# An antibody Fv against a HicB family antitoxin

## The starting interface

The starting design was an antibody Fv set against a helix and neighboring strand of a type II toxin-antitoxin system HicB family antitoxin from the PVC group.

Target sequence: MKTLFDYQVACRRDDNGSFAAYAPALTGCHAIGETPEAAQSELHHVFDMIVEEYREQGKPLPADDDLPPARSG

Starting Fv: VH: EVQLVESGGSVVQPGRALRLSCAASGITFRGLFIYWVRQAPGKGLEWLGYINLRNGYTYYADSVKGRFTISRDNSKNTLYLQMNSLRIEDTAVYYCAKMPRVGIISEKSKDVWGQGTTVTVSS VL: QSVLTQPRSVSGSPGQSVTISCTGTSSDVEYFEFISWYQQHPGKAPKFMIYDVSKRPSGVPDRFSGSKSGNTASLIISGLQAEDEADYYCSSTGPGSIWVFGGGTQLTVL

Structure prediction before any mutation:
């Protein structure tokens, strides 16, 4: 079973002083927190949601290098 | 498949507490995420928070944080919304729902909503 | 915080097409990557109609379609029928596990 540790994770400061954490290989796997640690903690809960959605659909999680082309924005 | 049934809505006075139930069937609780959503009369939908039924993690909207608590009883396949310090603006139909997380949804994805339970807060 | 803005109401005649818009801020890209649309008839729970901007779940008629341009997502209903008279909400997941709904649009079929 894959965990969030199987993925590259990035964290950056947003313009409003909050922190965004995300896993680029997993569409929609992003979270915001008041600190980098809070954002990363919330990212684990978002990852749990994503894992369950793939399981419900009967699909394997994407590998870290399977990310679709970059999103706009 | 998954069915959700809310209960426990009633008429209560401001400042009182009320507990709503959401009974789930047709699924194990492992890995299931359930949202609470409410809709005041003549108003739009308002997301309130969710619970991860596998591990009990909860997250709340700012509008109810500190007053509402979501919990579960896995042996009964039931989750609860405990509402404390109720206000007139909490008057609404309350739904529990399984909503697929967007971005990884496929044609097999399906939302599940209960029929709702009505809470009226009035003096 | 970002808000998903919808017109309060739209109307159309049977057989026509109508478009319902959903506009977010340009500074909150999360809201537009994952826009969904819900239909709600009076007294009923909402029903999932469109996901990932433009995709339909099984069982949703192909006269319902979606698109996105810039900061605006659109729900398009072609071949308008009387039963399409309902409220329509756009929705997105915000950062973390937050769900955001637009204010809703009342569709009247005249």
């Amino acid at each position: 079973m894959k965990t969030l540790f199987d993925y590259q994770v990035a964290c950056r400061r947003d313009d409003n002083g909050s922190f965004a954490a995300y896993a680029p290989a997993l569409t929609g796997c992003h979270a915001i927190g008041e600190t980098p640690e809070a954002a990363q903690s919330e990212l684990h809960h978002v990852f749990d949601m994503i894992v369950e959605e793939y399981r419900e659909q009967g699909k394997p999680l994407p590998a870290d290098d399977d990310l679709p082309p970059a999103r706009s924005g | 498949e998954v069915q959700l049934v809310e209960s426990g809505g009633s008429v209560v006075q401001p400042g009182r507490a009320l507990r709503l139930s959401c009974a789930a069937s047709g699924i194990t609780f492992r890995g299931l995420f359930i949202y609470w959503v409410r809709q005041a009369p003549g108003k739009g939908l308002e997301w309130l928070g969710y619970i991860n039924l596998r591990n009990g993690y909860t997250y709340y909207a700012d509008s109810v944080k500190g007053r509402f608590t979501i919990s579960r009883d896995n042996s009964k396949n039931t989750l609860y919304l405990q509402m404390n310090s109720l206000r007139i603006e909490d008057t609404a139909v309350y739904y529990c729902a399984k909503m697929p997380r967007v971005g990884i949804i496929s044609e097999k994805s399906k939302d599940v909503w209960g029929q709702g339970t009505t809470v009226t807060v009035s003096s | 915080q970002s808000v998903l803005t919808q017109p309060r109401s739209v109307s159309g005649s049977p057989g026509q097409s109508v478009t319902i818009s959903c506009t977010g801020t340009s500074s909150d890209v999360e809201y537009f990557e994952f826009i969904s649309w819900y239909q709600q008839h009076p007294g009923k729970a909402p029903k999932f109609m469109i996901y990932d901007v433009s995709k339909r779940p099984s069982g949703v008629p192909d006269r319902f379609s979606g698109s996105k341009s810039g900061n605006t997502a659109s729900l398009i209903i072609s071949g308008l029928q009387a039963e399409d008279e309902a409220d329509y909400y756009c929705s997105s997941t915000g950062p973390g596990s937050i769900w955001v709904f637009g204010g809703g649009t009342q569709l009247t079929v005249l």

Numbering runs sequentially along each chain. H: and L: mark the binder's heavy and light chains, and unprefixed residues belong to the target. All structures were modeled, and every binding outcome is a prediction drawn from those models rather than a measurement.

H:F33, H:Y35, H:Y50 and L:S97 gathered around M49 on the helix. H:R54 and H:K98 formed salt bridges with D48 and E56, while H:I104 lay against I50, E53 and Y54. The light chain met the strand at H30 and I32. Each mutant was compared with its parent, the best design up to that point.

## The heavy chain along the helix

H:R101H with H:G103A increased predicted affinity. The arginine had hydrogen-bonded to the G28 backbone and touched M49, whereas the histidine lay against G28, I50 and E53. H:A103 reached I50 and made a backbone hydrogen bond to Y54, where glycine had only grazed T27. H:K98 also gained a salt bridge with E53, though H:I104 left I50. Compact side chains may suit this partly nonpolar patch, but neither mutation could be credited alone. The pair became the parent.

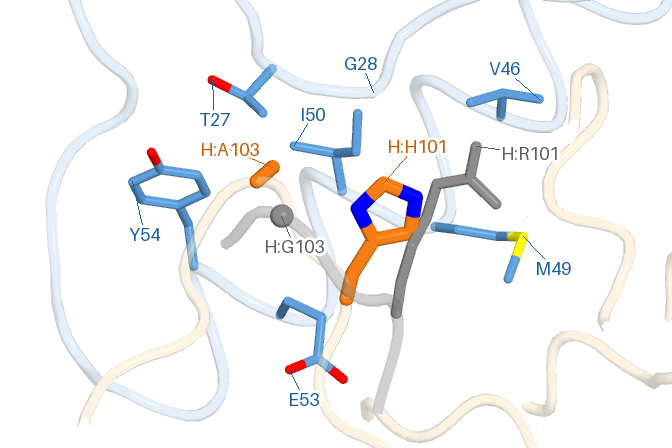
H:R101H and H:G103A near G28, I50, E53 and Y54, with old side chains gray, new ones orange and target residues blue. The close-ups each come from a single predicted structure, whose polar contacts are dashed; the discussion ignores those that don't recur across predictions.

H:G31S ranked level with the parent. Glycine had skimmed E52, and serine only skimmed E52 and R55, so the mutation was not kept.

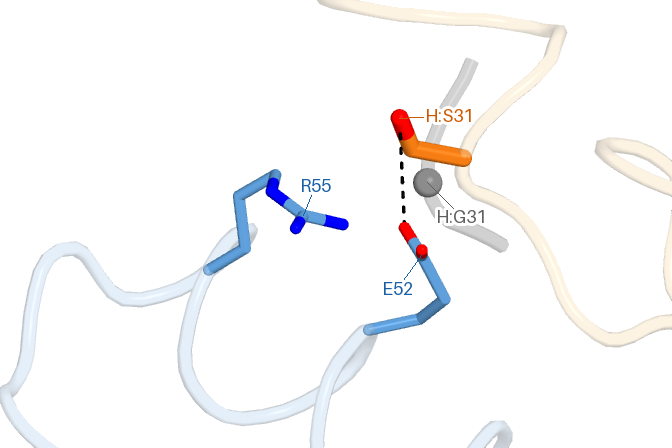
H:G31S beside E52 and R55.

The predicted effect of H:I104V was neutral. The shorter valine lost K59 but kept E53, Y54 and Q57, suggesting that isoleucine's extra carbon added little. The parent stayed.

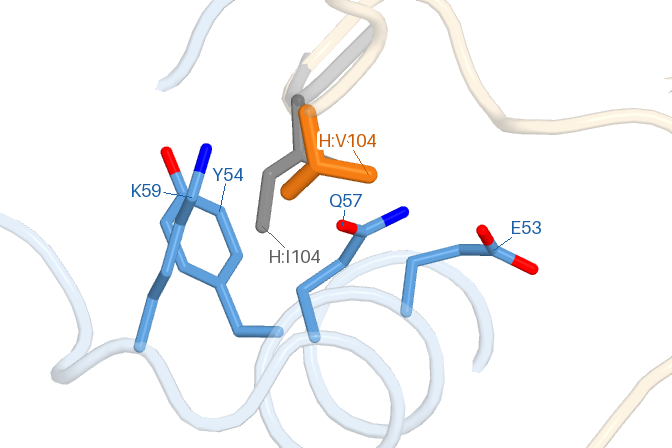
H:I104V with E53, Y54, Q57 and K59.

## Around M49 and the strand

A mutant combining H:F33R, H:Y50R, L:G94S and L:P95A scored below the parent. Both arginines still touched M49, as the aromatic rings had, and they formed salt bridges with E53 and E42, respectively. L:S94 hydrogen-bonded to the H30 backbone. However, the pose shifted, L:A95 met G28 instead of proline's H30, A31 and I32, and H:K98 lost its bridges to E53 and E56. The new polar contacts apparently did not repay these losses, and the set was dropped.

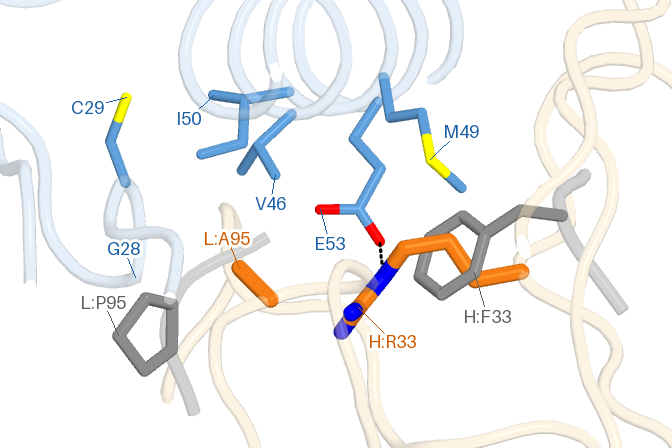
L:P95A and H:F33R near G28, M49 and E53, with the old binder laid onto the new pose.

Together, H:L32D, H:Y50F, H:N52S and H:I104V ranked worse and were discarded. No reliable pose emerged, so contacts could not explain the result. The valine had been tolerated alone, which cast suspicion on the others. H:D32, for example, put a negative charge where leucine had brushed acidic E56.

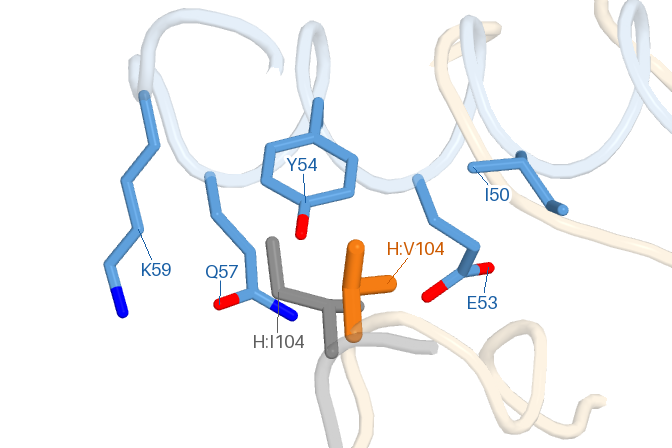
H:I104V near E53, Y54 and Q57, with the mutant laid onto the parent's pose.

With L:G96H, predicted affinity increased greatly. Glycine had offered only a backbone-to-backbone hydrogen bond with H30. Histidine preserved it, added a hydrogen bond to the I32 backbone, and rested against A31, I32 and E42, while H:Y59 lost its contact with E42. A ring that can both pack and hydrogen-bond plausibly suits a strand edge, where backbone groups lie exposed beside nonpolar side chains. This mutant became the parent.

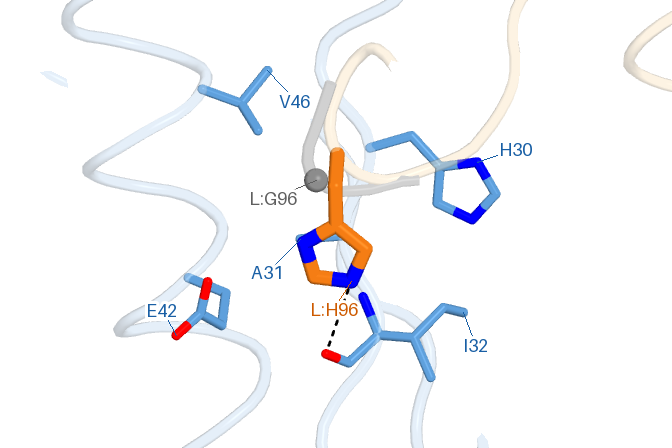
L:G96H with H30, A31, I32 and E42.

## The target's loops and charged rim

H:N55K, H:H101V, L:E33Y and L:F34Y, made together, were far inferior by the score. In the parent, H:N55 had grazed D48, H:H101 had met G28, I50 and E53, L:E33 had formed a salt bridge with R71, and L:F34 had touched T27. Removing the histidine or the salt bridge may have been costly, but the mutant could not be placed with confidence and was set aside.

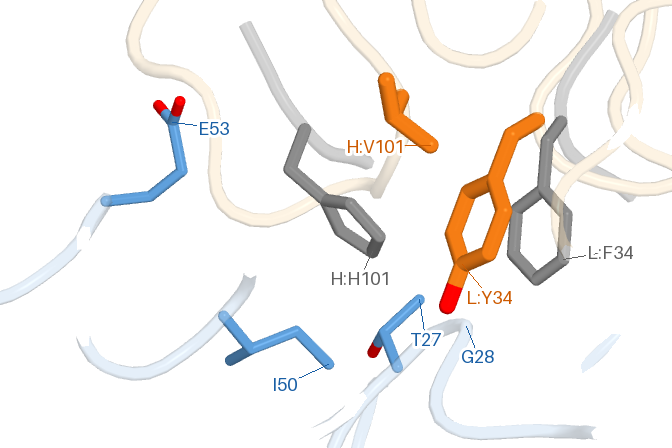
H:H101V and L:F34Y near T27, G28, I50 and E53, with the mutant laid onto the parent's pose.

On the current parent, H:G31S left predicted affinity essentially unchanged. Serine now touched and hydrogen-bonded to E52, where glycine had merely brushed E56. A bond at the rim may gain little over bonding to water. It was not retained.

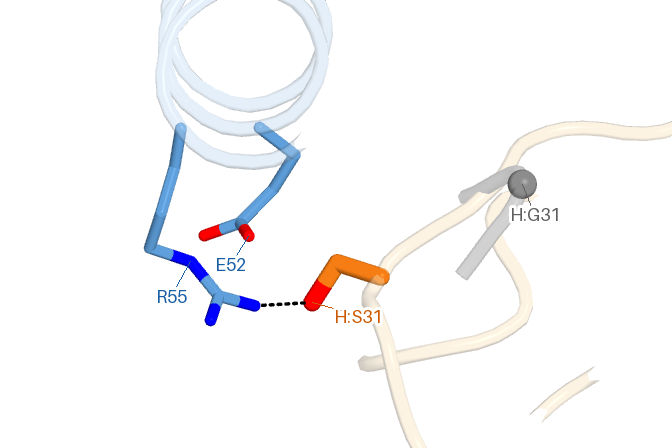
H:G31S near E52 and R55, with the old binder laid onto the new pose.

The predicted effect of H:R54D was negative. Arginine had formed a salt bridge with E52, despite lying near the like-charged R55, and aspartate held no lasting contact. H:H101, H:V102 and H:A103 also lost contacts, although H:F33 and L:H96 gained some. A short acidic side chain probably suited this acidic stretch poorly, and arginine stayed.

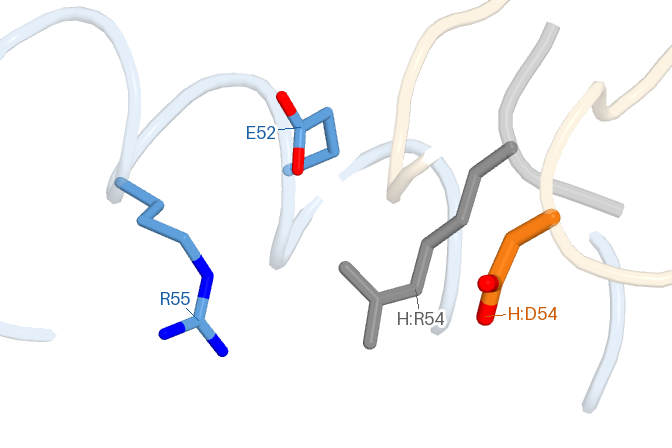
H:R54D beside E52 and R55.

## CDR-H3 and its neighbors

H:H101R with H:A103I scored far below the parent. Arginine only grazed G28, I50 and E53, against which histidine had packed. Isoleucine touched T27 and I50 but lacked alanine's backbone hydrogen bond to Y54, and H:K98 lost its bridge to E53. Despite new polar contacts with D48 and Q57 elsewhere, the larger pair seemed to fit less well and was rejected.

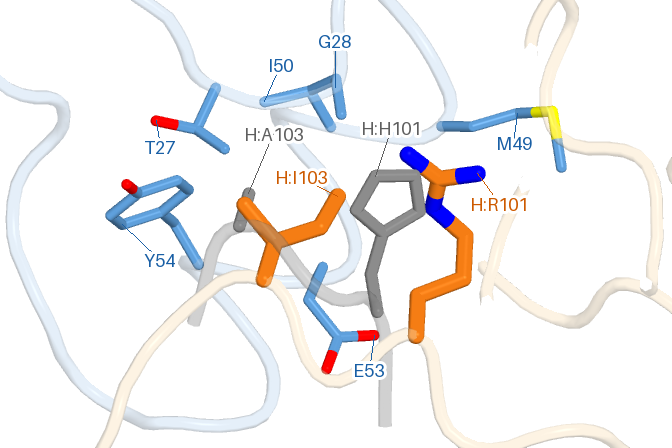
H:H101R and H:A103I with T27, G28, I50, E53 and Y54.

Retested on this parent, H:I104V scored about the same. Valine again gave up K59 and kept its other partners, this time adding a backbone hydrogen bond to Q57. Isoleucine remained in place.

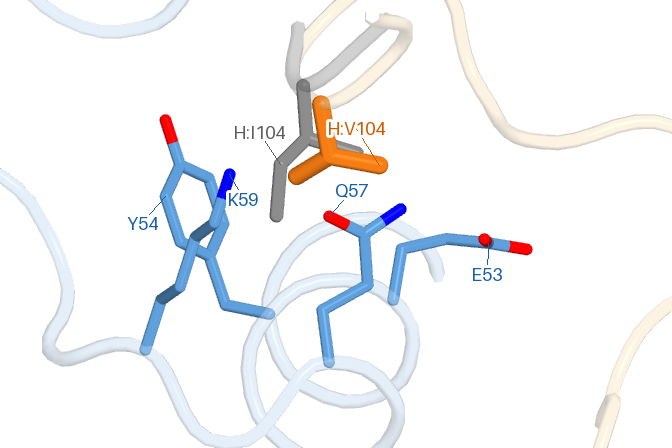
H:I104V beside E53, Y54, Q57 and K59.

The combination of H:G31S, H:I34L, H:I104V and L:W99I was superior by the score and became the parent. The contacts did not explain why. H:S31 only brushed E56, H:V104 lost K59, H:H101 lost G28, and neither H:34 nor L:99 held a stable target contact before or after. Since the serine and valine had each been neutral alone, an indirect effect of H:I34L or L:W99I on loop support was possible but unproven.

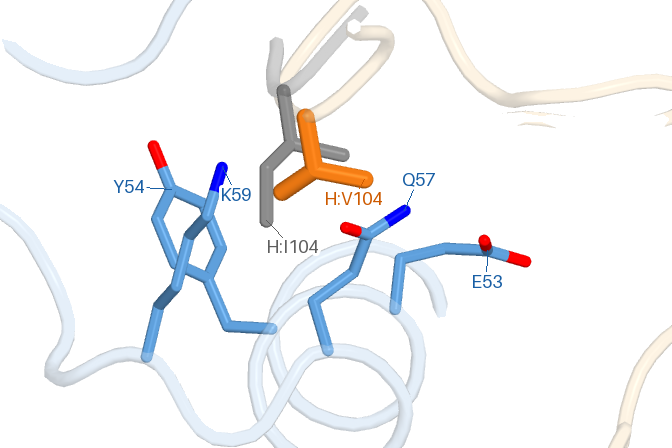
H:I104V with E53, Y54, Q57 and K59.

## Across both chains

Predicted affinity decreased with H:I105V and L:H96G. Neither residue at H:105 engaged the target steadily. Glycine at L:96 kept the backbone bond with H30 but surrendered histidine's contacts with A31, I32 and E42, while H:Y59 returned to E42. Because histidine had helped on its own, its removal was the likelier cause. The parent was retained.

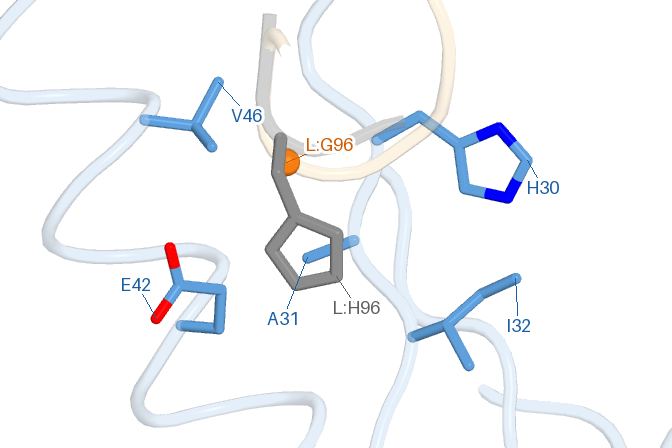
L:H96G with H30, A31, I32 and E42.

H:Y35V, H:Y57F, H:V104I and L:F34Y together ranked alongside the parent and were not adopted. H:V35 lost a faint contact with M49, and H:F57 stayed against H45 but lacked the hydroxyl to bond with E42. Meanwhile H:I104 regained K59, and L:Y34 added R71 to its T27 contact. These changes may have been minor or may have canceled out.

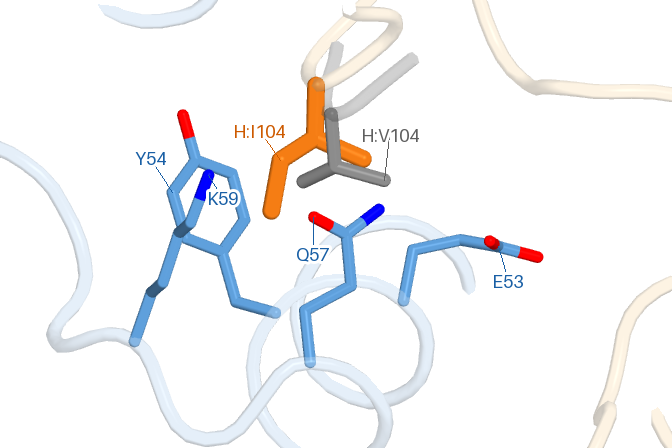
H:V104I near E53, Y54, Q57 and K59.

A mutant carrying H:F33R, H:Y57D, L:Y31T and L:S97Y ranked far worse and was abandoned. Without a trustworthy pose, the cause remained uncertain. H:F33 and L:S97 had both touched M49, so charge or added bulk there may have interfered. H:Y57D put an acid where tyrosine had bonded to E42, while L:Y31 had held no consistent contact.

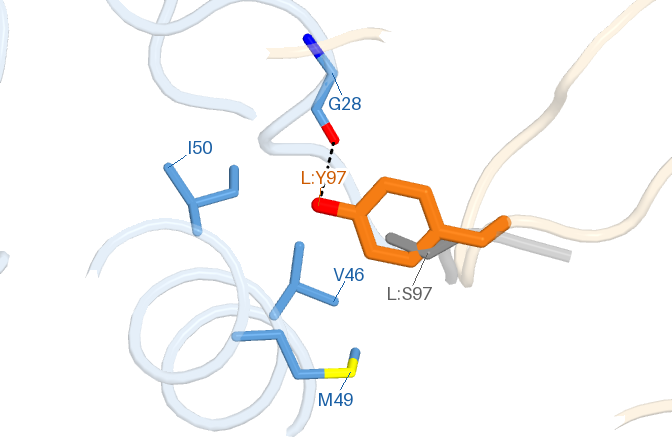
L:S97Y near G28, V46, M49 and I50.

## The interface as a whole

The best design carried H:G31S, H:I34L, H:R101H, H:G103A, H:I104V, L:G96H and L:W99I. It scored far above the starting design, with a confidently modeled interface.

Final Fv: VH: EVQLVESGGSVVQPGRALRLSCAASGITFRSLFLYWVRQAPGKGLEWLGYINLRNGYTYYADSVKGRFTISRDNSKNTLYLQMNSLRIEDTAVYYCAKMPHVAVISEKSKDVWGQGTTVTVSS VL: QSVLTQPRSVSGSPGQSVTISCTGTSSDVEYFEFISWYQQHPGKAPKFMIYDVSKRPSGVPDRFSGSKSGNTASLIISGLQAEDEADYYCSSTGPHSIIVFGGGTQLTVL

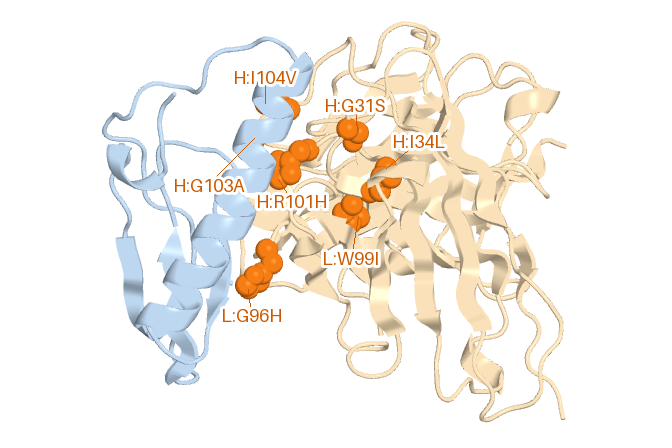
The final complex, with the target pale blue, the binder pale orange and side chains that differ from the start as orange spheres.

The predictions favored a binder that gripped both strand and helix. The clearest preference was for histidine at L:96, packing on A31, I32 and E42 and bonding to the strand backbone beside L:P95. Near I50, E53 and Y54, they favored the compact pair H:H101 and H:A103, followed by either valine or isoleucine at H:104. Facing E52, H:54 did better as arginine than as aspartate. The best design also kept aromatic H:F33 and H:Y50 and small L:S97 around M49, with H:Y57 against H45.

The predictions argued against glycine at L:96, aspartate at H:54, and arginine at H:101 paired with isoleucine at H:103. Arginines in place of the rings around M49 also appeared unfavorable, although they were tested only alongside other mutations. An added hydrogen bond at the rim did not by itself raise predicted affinity.